Mutating a nanobody against a Sphingobium DUF86 domain-containing protein

The starting design is a 121-residue nanobody that rests its three CDR loops on a mostly helical face of its target, a DUF86 domain-containing protein from Sphingobium.

Target sequence: MLAEDRDLAYLQTIVLLAERIKAHLDKVTVAQFMDSYDDIDLLSYRLSMVGEYANKLSASFRASHDHMPWIAMIGLRNIVAHEYARVDPGRIWATATDDLAALEQLCRDQIKLREP

Starting design: QVQLVETGGGLVQPGGSLRLSCTASGFTVSYFSMHWVRQAPGKGLEWLSSITGLGGEISYADSVKGRFTISRDNAKNTLYLQMNSLQPDDTAVYFCARERSYLGGPGSLYWGQGTQVTVSS

Predicted starting complex, target first:
């Protein structure tokens, strides 16, 4: 199986995660989020899965788009998976609200190029 | 809009004390990891102390341990640095800083404009 065939599925999963994150953020304020371990855990999980699927993207794909912070995305997955007690809810919120849109748009553009 | 404003600097004699304040707007201080950092004349940045967000864990650089105390007042949305036993080599501009998003990278912080501390006779 060619690496670009696998990339399409991973790009689609990242977009799905971004959509679910946006839907979640539309339902809560930052104050409500910070008072809710369930909301913190859910957003942390979804952002960590964005990092997981960023890691699954081919090395050639990531090299072609080196303006994206791939290492930081992969690092966030490792923090959430292995260092839960060190997860900073304020940084989780800021990551979702400030940074995710650029990755989502890249993924949508690349999916469009690969559609039959 | 994230904003940090440091106050409380000034001229102090060796052995003296100062308390620095960092008033935050655009975010709640207790939700984020916060830091105190200084830059002496002609030198690079030196990390001094941190307090984590919801966990409230505190750490200090060896150079200030026992002399400086970080704290925060959530009602005033303000971070503090109590500095005791000041010496001439503590002379610097002191900044508070907040962590940015995880995708901003390790050196990506919000900074205040700083407050000057001068320790001399």

Numbering is sequential along each chain, not by an antibody scheme. In CDR1, Y31 and F32 lie against target M34 and G90, and S33 hydrogen-bonds to target D88. In CDR2, L54 touches target P89. In CDR3, E99 forms a salt bridge with target R91, S101 hydrogen-bonds to target D99, and Y102 and L103 cover a largely nonpolar patch.

All structures and outcomes here come from comparing computer predictions, and none is measured. Each mutant is made from the template, the best design so far.

1. Problem: Imagine changing S to L at position 101. How does affinity compare? Solution: Predicted affinity is far lower. Serine sits against target A94 and T95 and hydrogen-bonds to target D99, whereas the mutant has no reliable pose. Leucine cannot make that bond and is probably too bulky.

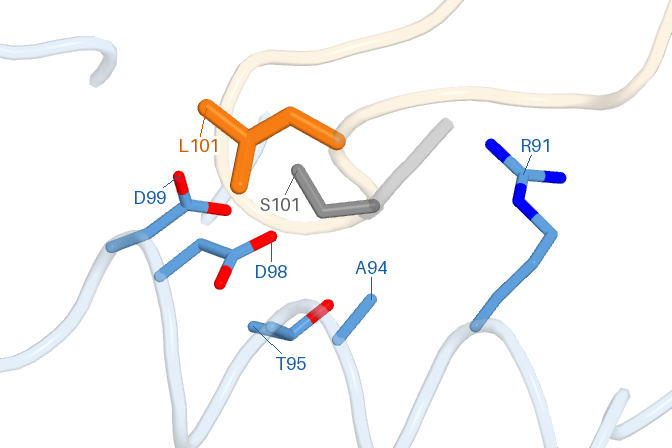
S to L at position 101 on the template's pose, near target A94, T95 and D99, with the old side chain gray, the new orange and target residues blue. The close-ups each come from a single predicted structure, whose polar contacts are dashed; a bond that most other predictions lack is treated as absent in the text.

2. Problem: Does E to Y at position 99 make a weaker binder? Solution: No, a stronger one is predicted, and it becomes the template. Tyrosine gives up the salt bridge but still lies against target R91, and binder G53 gains a backbone hydrogen bond to target D88. An aromatic ring may suit arginine's flat charged group.

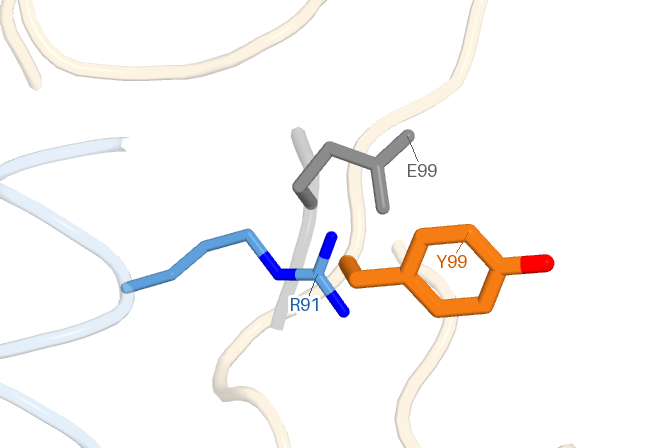
E to Y at position 99, beside target R91.

3. Problem: Do Y to R at position 99 and L to S at 103 weaken binding? Solution: Yes, predicted binding falls sharply, and the mutant cannot be placed with confidence. Arginine may repel target R91, while serine probably cannot replace leucine's packing against target A72 and M73.

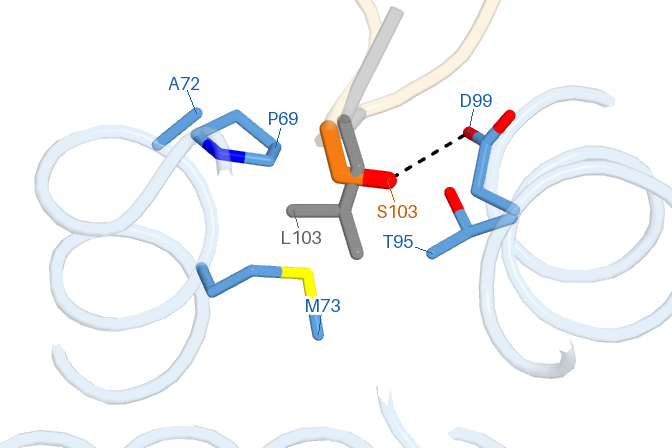
L to S at position 103, near target A72, M73 and T95.

4. Problem: With G to R at position 53 and S to R at 101, how does affinity compare? Solution: It is predicted to be far lower. The old residues hydrogen-bond to target D88, R91 and D99; with the arginines, no dependable pose emerges. Crowding at either site is plausible.

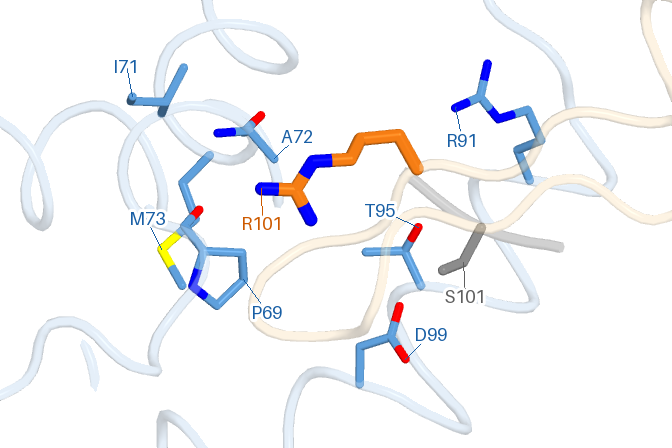
S to R at position 101 on the template's pose, near target M73, T95 and D99.

5. Problem: Do G to I at position 55 and E to Y at 57 make a weaker binder? Solution: Yes, much weaker in the prediction. Isoleucine adds packing against target A85, but position 57 loses its salt bridge to target R86, and binder G53 its bond to target D88. These losses seem to outweigh the gain.

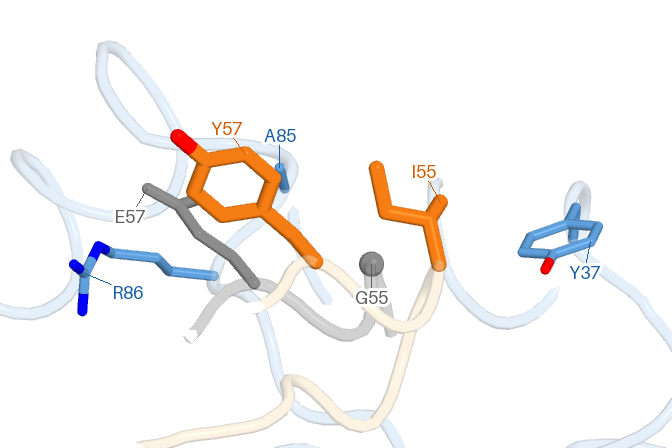
G to I at position 55 and E to Y at 57, near target Y37, A85 and R86.

6. Problem: Do S to G at position 33, Y to F at 99, L to V at 103 and G to M at 104 weaken binding? Solution: Yes, modelled binding drops steeply. The nanobody sits differently, trading contacts with target D88, R91 and M73 for target M1, E4, D5 and A9. No single mutation can be blamed.

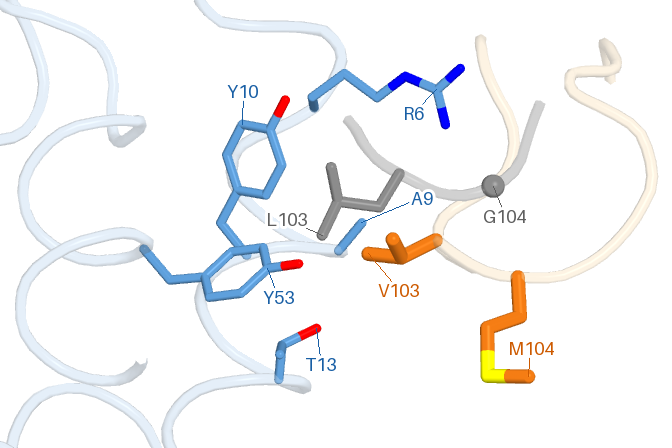
L to V at position 103 and G to M at 104 on the mutant's pose, near target R6, A9 and Y10.

7. Problem: Imagine F to S at position 32, G to S at 55, E to D at 57 and Y to D at 99. How does affinity compare? Solution: Expected affinity is far lower, and the pose is uncertain. Two rings that touch target R91 are removed, and the shorter aspartate at 57 may not reach target R86.

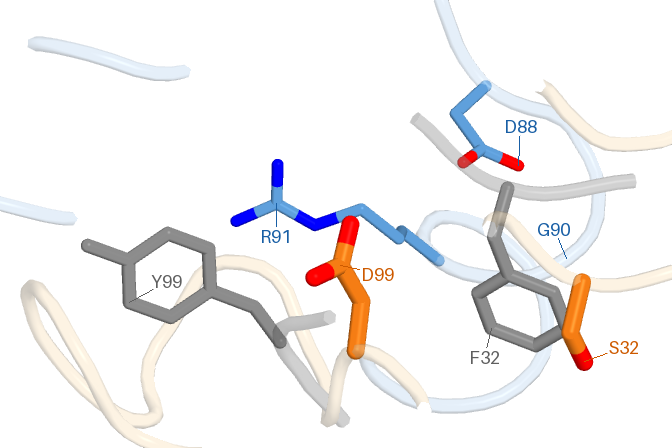
F to S at position 32 and Y to D at 99, near target D88, G90 and R91.

8. Problem: Do Y to W at position 99 and Y to T at 102 make a weaker binder? Solution: Yes, a far weaker one is predicted, with no trustworthy placement. Threonine probably cannot span target L76, I79, R91 and I92 as tyrosine does, though tryptophan may also fit poorly beside target R91.

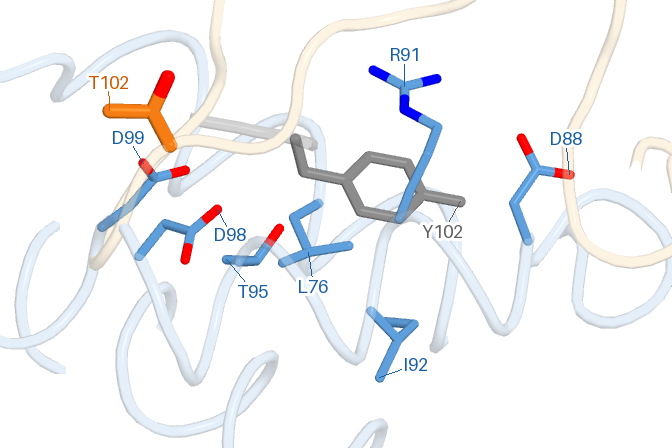
Y to T at position 102 on the template's pose, near target L76, D88 and I92.

9. Problem: Does S to G at position 101 weaken binding? Solution: No, predicted binding is about the same, and the template stays. The hydrogen bond to target D99 goes, while binder R100 takes over the backbone bond to target R91. Small size apparently matters more here than serine's hydroxyl.

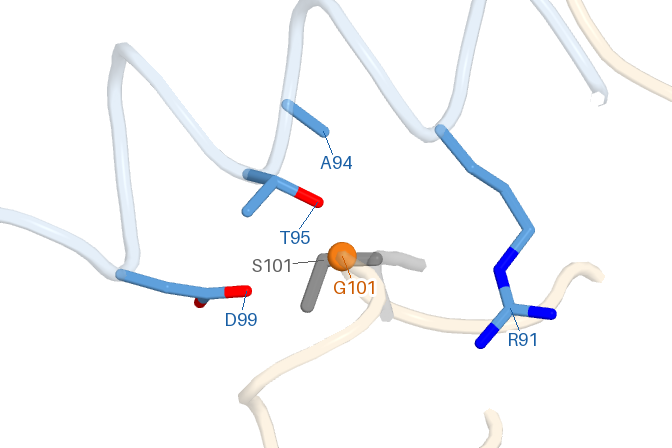
S to G at position 101, near target R91, A94, T95 and D99.

10. Problem: With L to M at position 54 and L to F at 103, how does affinity compare? Solution: Predicted affinity is higher, making this the template. Methionine keeps target P89 and exchanges target Y37 for Y84. Phenylalanine leaves target A72 and reaches target V50 and L76, plausibly filling a hydrophobic pocket, although either mutation could supply the gain.

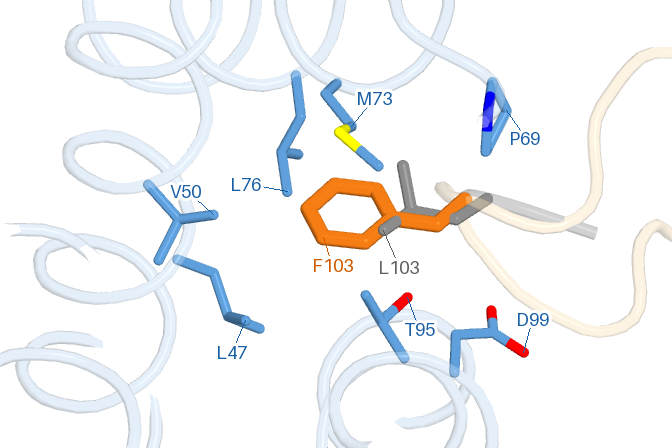
L to F at position 103, near target V50, M73 and L76.

11. Problem: Do M to L at position 54, S to G at 101, G to R at 104 and G to P at 105 make a weaker binder? Solution: No, a stronger one is predicted, and all four enter the template. Arginine forms a salt bridge with target D99, which the glycine it replaces only grazes. Proline may stiffen the loop, leucine keeps target P89, and position 101 loosens its contacts. Their separate contributions are unknown.

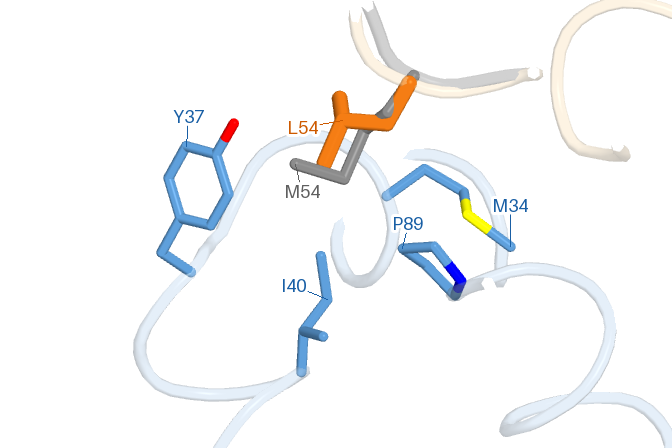
M to L at position 54 on the mutant's pose, near target M34, Y37 and P89.

12. Problem: Do G to D at position 101 and R to W at 104 weaken binding? Solution: Yes, computed binding is far weaker. Aspartate brings negative charge close to target D98 and D99, and tryptophan removes the salt bridge. Both probably suit this acidic patch poorly.

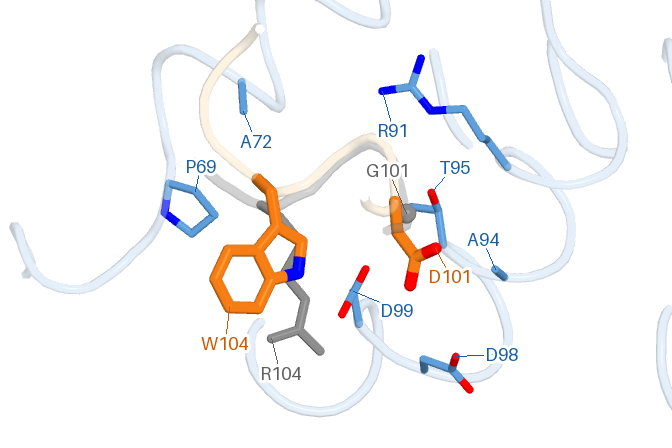
G to D at position 101 and R to W at 104, near target A72, D98 and D99.

13. Problem: Imagine Y to F at position 31, L to I at 54, F to Y at 103 and R to K at 104. How does affinity compare? Solution: Predicted affinity is far lower. Most contacts survive, including the salt bridge, so they explain little. Position 31 loses its backbone bond to target G90, and burying a hydroxyl at 103 may be costly despite its bond to the backbone of target L47.

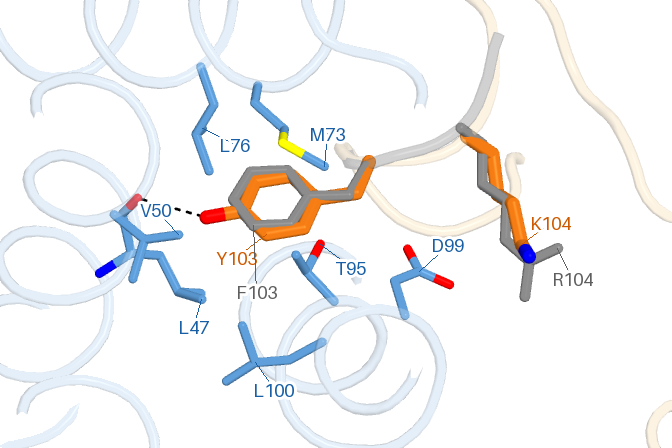
F to Y at position 103 and R to K at 104, near target L47, V50 and D99.

14. Problem: Does G to N at position 101 make a weaker binder? Solution: Yes, much weaker as modelled. Asparagine adds packing and a hydrogen bond to target D99, but binder F103 loses its backbone bond to that residue. The larger side chain may push the loop out of place.

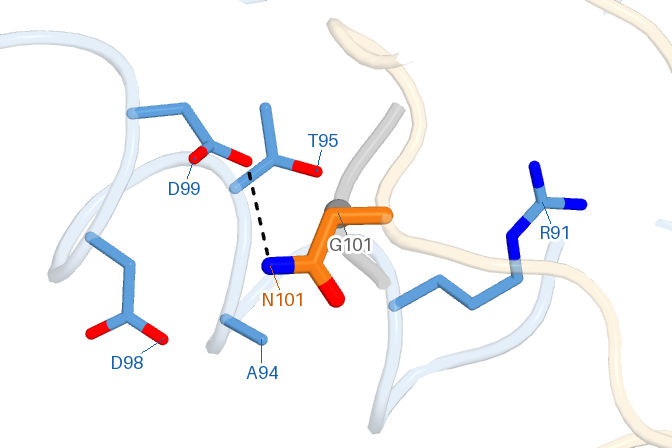
G to N at position 101, near target A94, T95 and D99.

15. Problem: Do Y to K at position 31, Y to W at 99, R to Y at 100 and G to M at 101 weaken binding? Solution: Yes, a large loss is predicted, with no settled pose. The old residues touch target V30, M34 and R91. Bulk at 101 is a likely contributor, given mutants 1 and 14.

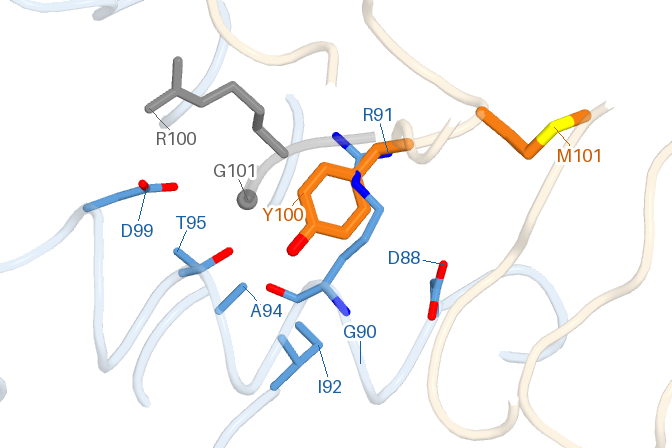
R to Y at position 100 and G to M at 101 on the template's pose, near target R91, A94 and T95.

16. Problem: With L to I at position 54, how does affinity compare? Solution: Predicted affinity is comparable, and the template keeps leucine. Both side chains rest on target P89, which suggests that the loss in mutant 13 involves its other mutations.

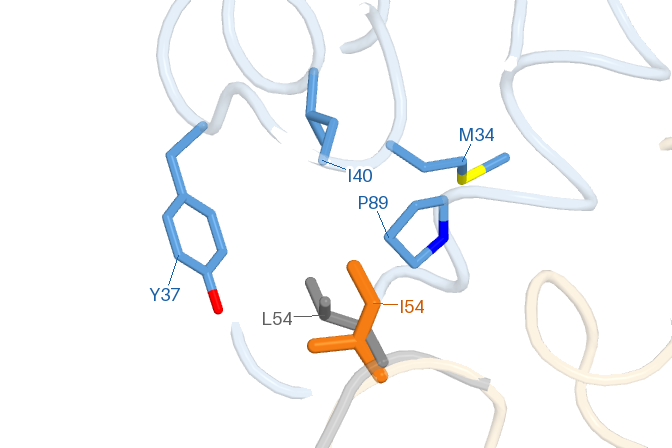
L to I at position 54, near target M34, Y37 and P89.

17. Problem: Does F to V at position 103 make a weaker binder? Solution: Yes, far weaker by prediction, and its placement is unreliable. Phenylalanine reaches target L47, V50, M73 and L76, a pocket that valine is probably too short to fill.

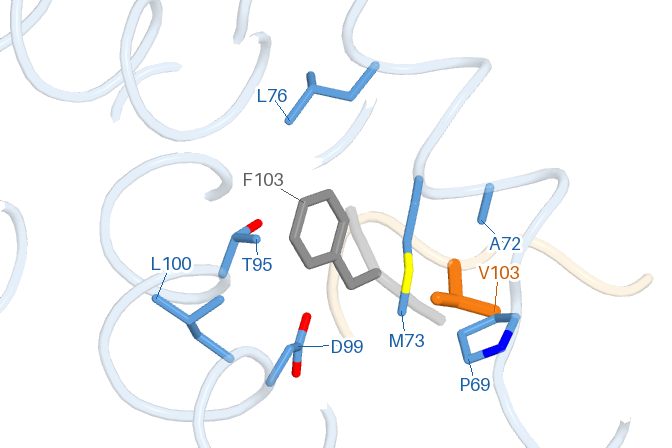
F to V at position 103 on the template's pose, near target M73, L76 and T95.

18. Problem: Does Y to Q at position 102 weaken binding? Solution: Yes, expected binding falls greatly. Glutamine hydrogen-bonds to target R91 but loses the packing against target I79 and I92 and the bond to the backbone of target D88. New polar contacts apparently cannot replace the ring and its hydroxyl.

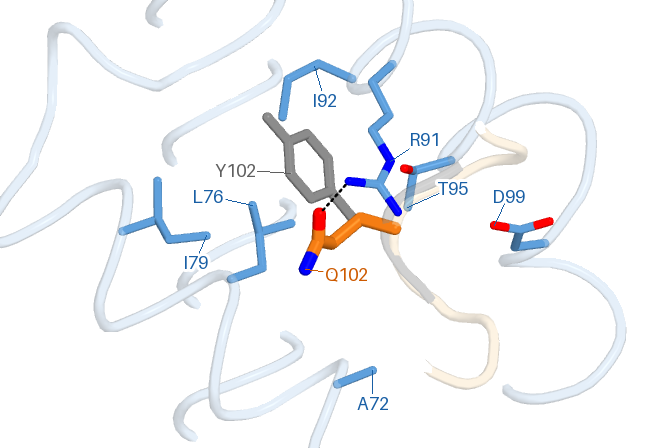
Y to Q at position 102, near target I79, R91 and I92.

The best design is mutant 11, predicted to bind far better than the start, with a confidently modelled interface. It carries E to Y at position 99, S to G at 101, L to F at 103, G to R at 104 and G to P at 105.

Final design: QVQLVETGGGLVQPGGSLRLSCTASGFTVSYFSMHWVRQAPGKGLEWLSSITGLGGEISYADSVKGRFTISRDNAKNTLYLQMNSLQPDDTAVYFCARYRGYFRPPGSLYWGQGTQVTVSS

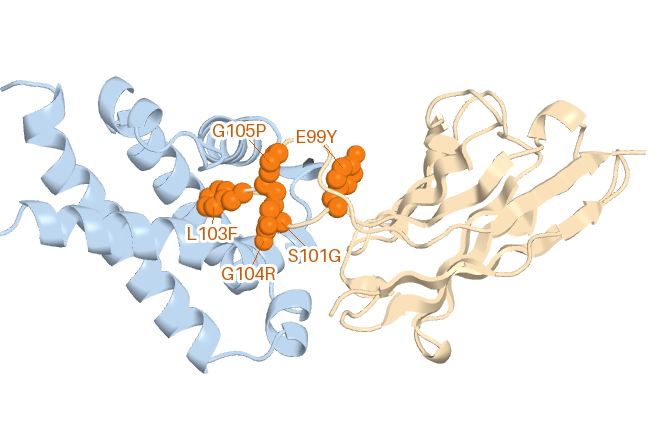
The final complex, with the target pale blue, the binder pale orange and side chains that differ from the start as orange spheres.

The predictions favor a binder whose CDR3 carries the interface: Y99 against target R91, Y102 across target L76, I79 and I92, and F103 in the hydrophobic pocket around target V50 and M73. Binder R104 pairs with target D99, though its benefit, like that of F103 over leucine, appears only alongside other mutations. Position 101 does best as glycine or serine. Binder Y31, F32 and S33 add support around target M34, G90 and D88, and position 54 accepts leucine or isoleucine against target P89.

The predictions disfavor larger side chains at 101, glutamine at 102 and valine at 103. Combined mutants also suggest avoiding negative charge near target D98 and D99, polar groups at 103, and loss of the salt bridge between binder E57 and target R86.